# Substitutions in a nanobody against the protein O13800

The target was the protein with UniProt accession O13800, or possibly one domain of it: MNQVTQFSGNSANLMLYWILKSYYSRFDRIMWIDTLGTFNPAALPLPCLEKTMLVRSFDAQGLKDAVDELESNLKSSEDQAYALCIDSFSNPIGLLMAQGNISFAHAFMMTLGRKCRILTRKFRLAVYLSTSLVYIKQLHLSKPALGNSWPFCLDHSYILEDQQHNKCLVHCNQSRKDLLGCSQLFLLLKGSFTHEYLTIDFYNGTPVSVSSKLHVSPSLYHSSTLNSPS

The starting binder was a nanobody (VHH) of 123 residues: DVQLVESGGGLVQPGGSLRLSCAASGRTFSSYAVGWFRQAPGKEREFIGAISGSGGSTYYAVSEKGRFTISRDNSKNTLYLQMNSLRPEDTAVYYCAAKEYFTAVSYSDYDYWGQGTLVTVSS

The predicted pose of the binder on its target:
Amino acid sequence: MNQVTQFSGNSANLMLYWILKSYYSRFDRIMWIDTLGTFNPAALPLPCLEKTMLVRSFDAQGLKDAVDELESNLKSSEDQAYALCIDSFSNPIGLLMAQGNISFAHAFMMTLGRKCRILTRKFRLAVYLSTSLVYIKQLHLSKPALGNSWPFCLDHSYILEDQQHNKCLVHCNQSRKDLLGCSQLFLLLKGSFTHEYLTIDFYNGTPVSVSSKLHVSPSLYHSSTLNSPS
Amino acid sequence: DVQLVESGGGLVQPGGSLRLSCAASGRTFSSYAVGWFRQAPGKEREFIGAISGSGGSTYYAVSEKGRFTISRDNSKNTLYLQMNSLRPEDTAVYYCAAKEYFTAVSYSDYDYWGQGTLVTVSS
């Protein structure tokens, strides 16, 4: 709950919908920031929609204004639990960078990300972000957009790689162990994962097990944070 | 200060569409967040949605967001509410409202209000 979690890839928004479908009963209020104009209300149950404030923000200032509005809501709400979903965080930042002042765009992004993380520590808030991927040909892999400093604003980062037959492989890109109630990723993109990647099993909307298949690489990033025995 | 006048209300059949306008006069319209509310007979005033001063963010309450769209034209000092697929339960007096600051209490703390325009959805 009180964490900033990123999902990266073309199917990342499906993960945001799945999280809300599974956990909307744990939240009193939901804010969905739609920066792409693609929000699909049919993807969510009516009780979930009734708690949801949809925000359409097509530039970086609009995204900041929405987060400031959420902060005001959190301050005026007694002990209510909130979810913030941003689909997509990378789009308005990318547009700001395209305007030519990269240093300003980077500072803007980092300020906003730190604010989200501070809010999750101060209030009963969970933050779920979607971002795009950038393919790195030399490494034959994709990584989240927004550069090397952005991960410092995140508690968890997962990379979604689309597969055939409505499957998605989930890589754990980053996970903090030191958080109270260290969360396991809830993931269902309609199907099972069959490759050497992180799979999270759901039971009644709660994570009950985490499994991974280690890729040929001995880098245990996929398993070391989630499969470690107590 | 800003003065607000709604227009475009009237009688419409179920499934129909209607566009409400809110004309603003007074000081610079672009410095205000503006929103739409409605009040059905015997019910409390309900927040529909709002739009930031720049128009960069629009806010929608509840499931109506698929049928209603809020927009603004700062060159004409006008706020719009486009309503599609209207139902009898959309019958209400519709109000526009404005505030200089957008806060958590923004759903109840609008400073300036129009007189309202009646929308009736009936066969």

Numbering runs sequentially along each chain, with no antibody scheme. The site included the target's strand residues T52 to S57, nearby helical residues such as L49, D65, E69 and N73, and loop residue F39. Binder T58, Y60 and V62 formed backbone hydrogen bonds with target R56, L54 and T52, respectively, while CDR3 lay against target E69 and N73.

All structures and outcomes here, however plausible, were computed rather than measured.

## Round 1: S54→R + T58→D

In the binder's CDR2, S54 had no steady contact, and T58 bonded to the backbone of target R56. The pair likely left complex formation about unchanged, and the starting design was kept.

Binder R54 formed a salt bridge with target D65, while D58 formed one with target R56 and packed against target F58. Binder S57 lost its hydrogen bonds, which may have offset these gains.

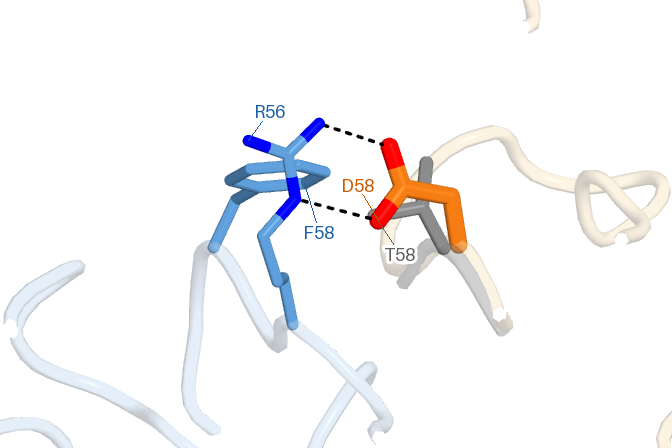
T58→D beside target R56 and F58, with the old side chain gray, the new one orange and target residues blue. The close-ups each come from a single predicted structure, whose polar contacts are dashed; the discussion ignores those that don't recur across predictions.

## Round 2: V105→I + S108→E

Neither CDR3 residue touched the target consistently. The predicted effect of the pair was weaker binding than the starting design's, and it was dropped.

The variant had no reliable placement, so contacts could not show whether the added bulk or the negative charge was responsible.

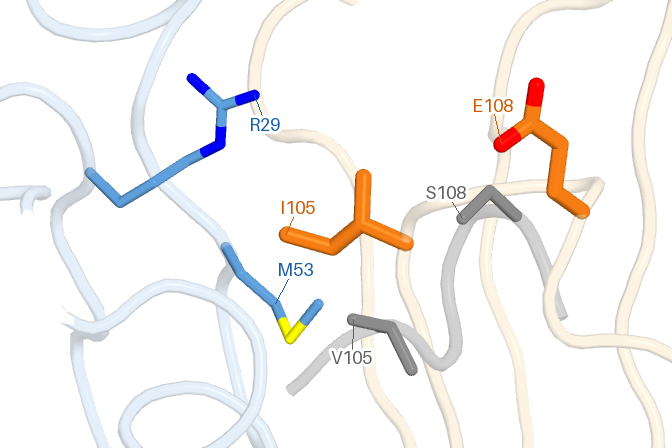
V105→I + S108→E near target R29 and M53, with the old binder laid onto the new pose.

## Round 3: Y59→F + V62→I

Binder Y59, in CDR2, rested against target M53, V55, A66 and E69, and framework V62 bonded to the backbone of target T52. This form was predicted to perform far worse than the starting design and was set aside.

No dependable binding geometry emerged. Losing the tyrosine hydroxyl, enlarging the valine, or both could have been the cause.

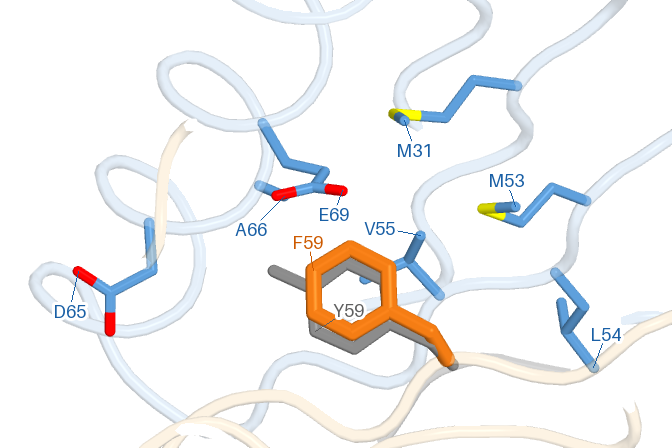
Y59→F among target M53, V55, A66 and E69.

## Round 4: S106→W

Binder S106, in CDR3, had no lasting contact. S106→W was predicted to be beneficial for binding, and the variant became the best design so far.

The tryptophan packed against target R29, I30, M31, M53, N73 and Y82, and binder V105 took over from T103 in hydrogen bonding to target E69. The broad indole ring probably helped by covering a partly hydrophobic patch beyond serine's reach.

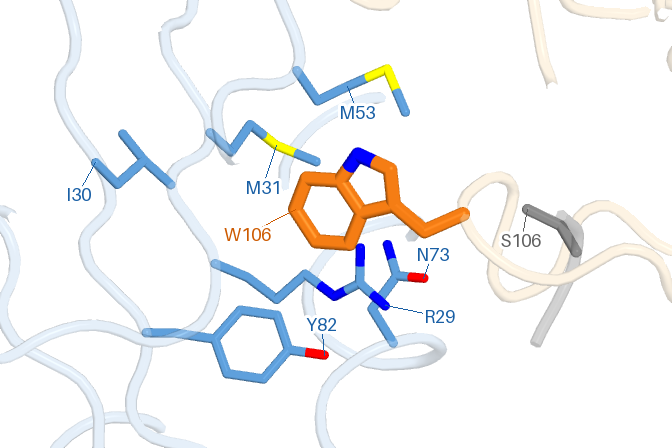
S106→W with target R29, I30, M31, M53, N73 and Y82, the old binder laid onto the new pose.

## Round 5: V62→I + W106→S

Binder V62 now sat among target F39, L49, T52 and L54, while W106 covered the patch around target M31. The pair was predicted to compromise affinity severely, so the W106 design stayed.

The complex could not be modelled with confidence. Removing the tryptophan presumably gave up its benefit, and isoleucine at 62 may have added to the loss.

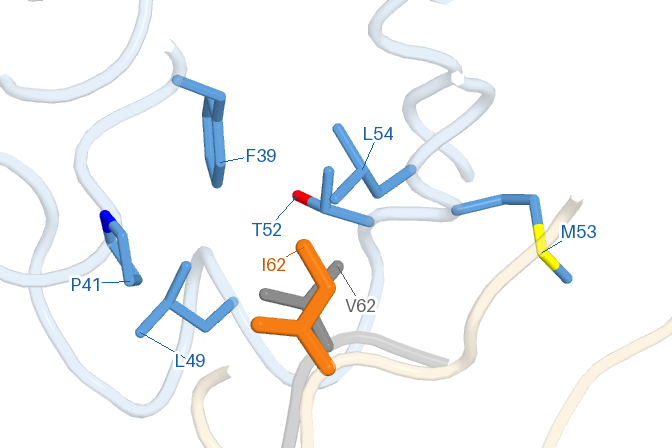
V62→I among target F39, P41, L49, T52 and L54.

## Round 6: W106→F

This substitution put a smaller aromatic ring where binder W106 touched target R29, M31, M53 and their neighbors. Predicted target engagement was greatly reduced, and tryptophan was retained.

The new ring's position was uncertain. Aromatic character alone seemed insufficient, perhaps because the patch called for the indole's size or shape.

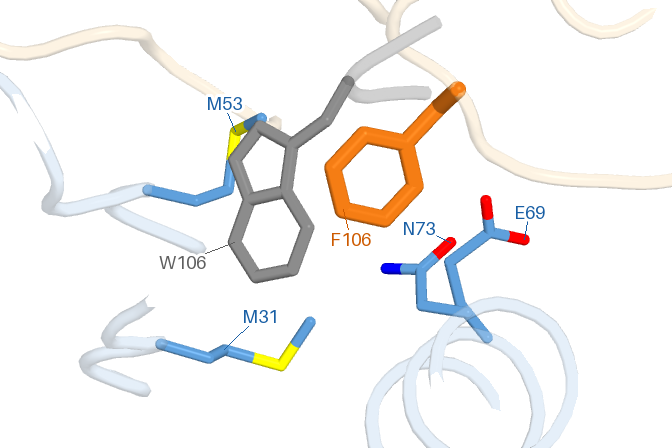
W106→F with target M31, M53, E69 and N73, the old binder laid onto the new pose.

## Round 7: V62→F + W106→S

Binder V62 lay against target F39, L49, T52 and L54, and W106 against the patch around target M31. The pair likely favored complex formation slightly. The best design so far thus became the starting sequence with F62 alone.

F62 packed against target F39, L49 and L54 and reached P41. Binder K65 gained contact with target L46, whereas S106 had no steady partner. Fuller coverage of this hydrophobic surface plausibly made up for the missing tryptophan.

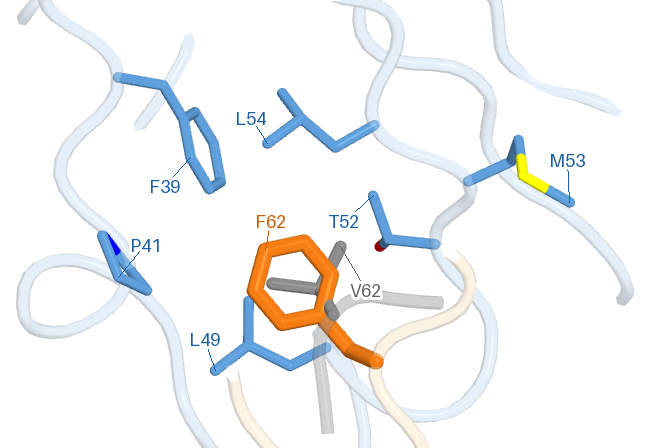
V62→F among target F39, P41, L49, T52 and L54.

## Round 8: F62→V + A104→R

Binder F62 covered target F39, P41, L49 and L54, while A104 in CDR3 only grazed target E69. The computed effect was weaker binding, so the F62 design stood.

V62 did not reach target P41. R104 made a backbone hydrogen bond to target E69 and touched N73, but its positive charge came close to target R29. Binder V105 also lost its hold on E69. Repulsion, the smaller residue at 62, or both may explain the decline.

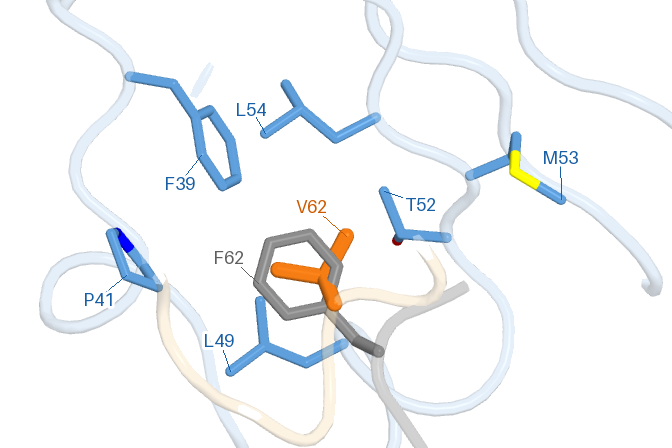
F62→V among target F39, P41, L49, T52 and L54.

## Round 9: F62→I + K65→W

In the binder's framework, F62 occupied the surface around target F39, and K65 leaned on target L46. This form was predicted to perform far worse than the best design so far and was discarded.

It had no trustworthy pose. Every variant with I62 had fared badly, suggesting that isoleucine's shape suited this surface poorly, although each comparison included another substitution.

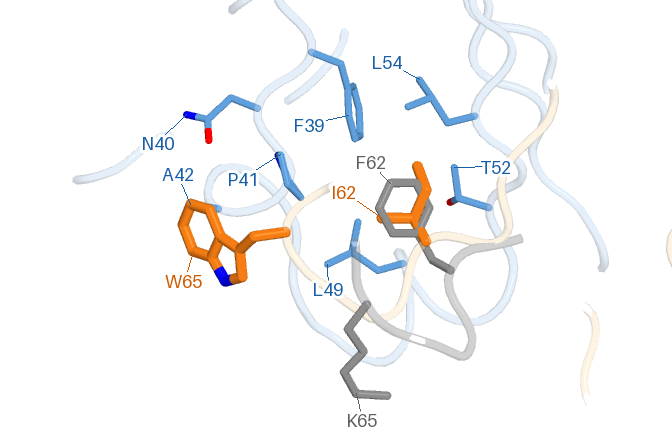
F62→I + K65→W near target F39, N40, P41, A42, L49 and L54.

## Round 10: S52→R + T58→E + F62→V

Binder S52, in CDR2, had no stable contact, T58 bonded to the backbone of target R56, and F62 covered the surface around target F39. Together the substitutions were predicted to benefit binding, and all were carried forward.

Binder R52 formed a salt bridge with target E69, packed against target D65 and hydrogen bonded to its backbone. E58 kept the backbone bond to target R56 and added a salt bridge, while V62 bonded to the backbone of target T52. Complementary charges plausibly drove the gain, but no single substitution could be credited.

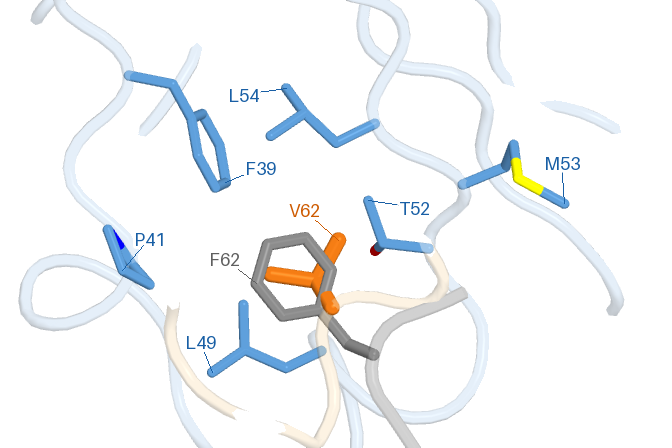
F62→V beside target F39, P41, L49, T52 and L54.

## Round 11: S57→T + Y59→F + T103→K

Binder S57 hydrogen bonded to target S57, Y59 lay on target M53, V55 and E69, and T103 in CDR3 just brushed E69. The combination was predicted to lower affinity and was not kept.

Binder T57 contacted target G62 and D65 instead, F59 packed much as tyrosine had, and K103 hardly engaged target E69. Binder E58 lost its salt bridge, and F47 its contact with target M53. A shift along the strand may have cost more than the new contacts supplied.

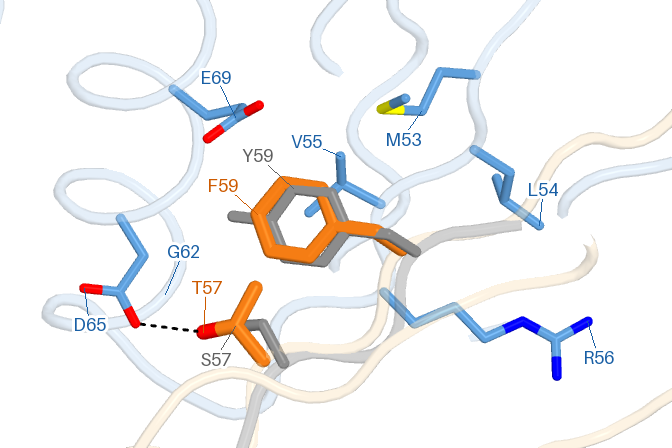
S57→T + Y59→F with target M53, V55, R56, G62, D65 and E69.

## Round 12: R52→T + G53→S

Binder R52 engaged target D65 and E69, while its CDR2 neighbor G53 had no regular partner. Predicted target engagement was comparable to that of the best design so far, which stayed in place.

Neither new residue made steady contact, but binder F102 now packed against target D65, and A104 against target E69. Either CDR3 compensated, or the arginine contributed less than its contacts suggested.

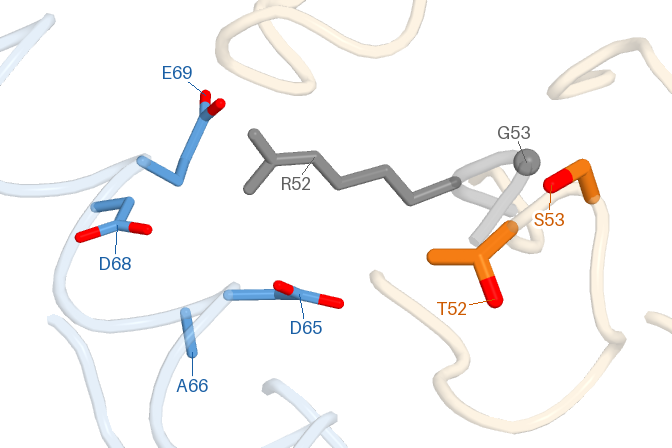
R52→T + G53→S near target D65, A66, D68 and E69.

## Round 13: R52→S + E58→T + A61→T

Binder R52 and E58 formed salt bridges with target E69 and R56, respectively, and framework A61 lightly touched target T52 and M53. The set likely disfavored complex formation strongly and was rejected.

No convincing arrangement was found. Since replacing R52 had been tolerated in round 12, the likelier causes were losing E58, losing both charges together, or crowding the strand with T61.

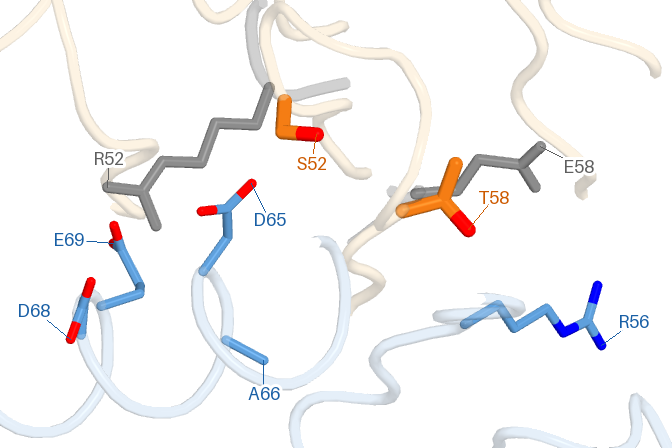
R52→S + E58→T near target R56, D65, A66, D68 and E69.

## Round 14: K99→D

Binder K99, in CDR3, had no persistent target contact. The predicted effect of reversing its charge was weaker binding, so lysine was kept.

D99 also stayed clear of the target. Binder V105 lost its contacts with target E69 and V62 with target F39, while binder T103 and R52 gained others. These mixed changes did not clearly explain the result, though an indirect effect on CDR3's shape was possible.

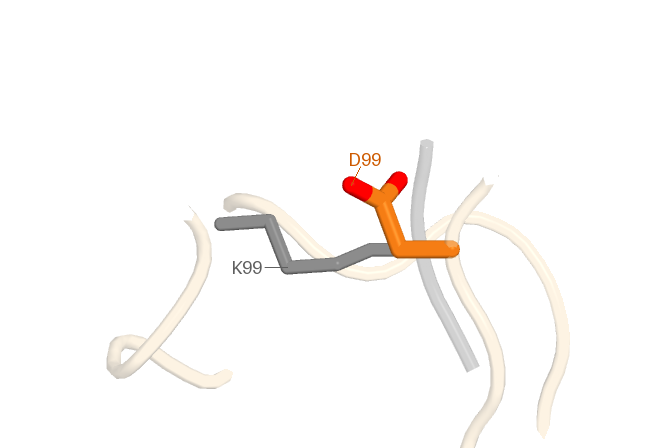
K99→D, with no target residue close enough to be drawn.

## The final design: S52→R + T58→E

The overall best design came from round 10. It was predicted to bind far better than the start, with moderate confidence in its modelled interface.

Its sequence was: DVQLVESGGGLVQPGGSLRLSCAASGRTFSSYAVGWFRQAPGKEREFIGAIRGSGGSEYYAVSEKGRFTISRDNSKNTLYLQMNSLRPEDTAVYYCAAKEYFTAVSYSDYDYWGQGTLVTVSS

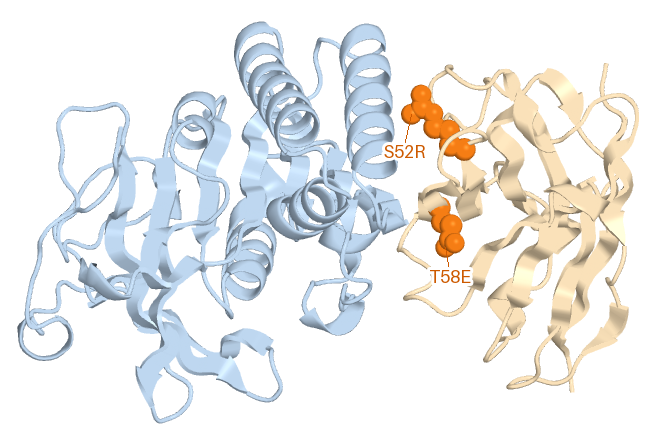
The final complex, with the target pale blue, the binder pale orange and the side chains from S52→R + T58→E as orange spheres.

## What this target wants from a binder

The predictions favored backbone pairing with the target's strand through binder positions 58, 60 and 62, supported by aromatic F47 and Y59 against target M53, a small polar S57, and V105 against target E69. They favored glutamate at 58, facing target R56, together with arginine at 52, facing target D65 and E69. The arginine appeared replaceable, and a salt bridge was no guarantee: aspartate at 58, combined with R54, brought no gain.

Binder position 62 suited valine or phenylalanine against target F39, L49 and L54. Tryptophan at 106 offered further packing, although neither it nor F62 was tried with the final charged pair.

The predictions argued against phenylalanine at 106 and aspartate at 99. With less certainty, because they came in combinations, they also argued against isoleucine at 62, phenylalanine at 59, and a positive charge at 104 near target R29.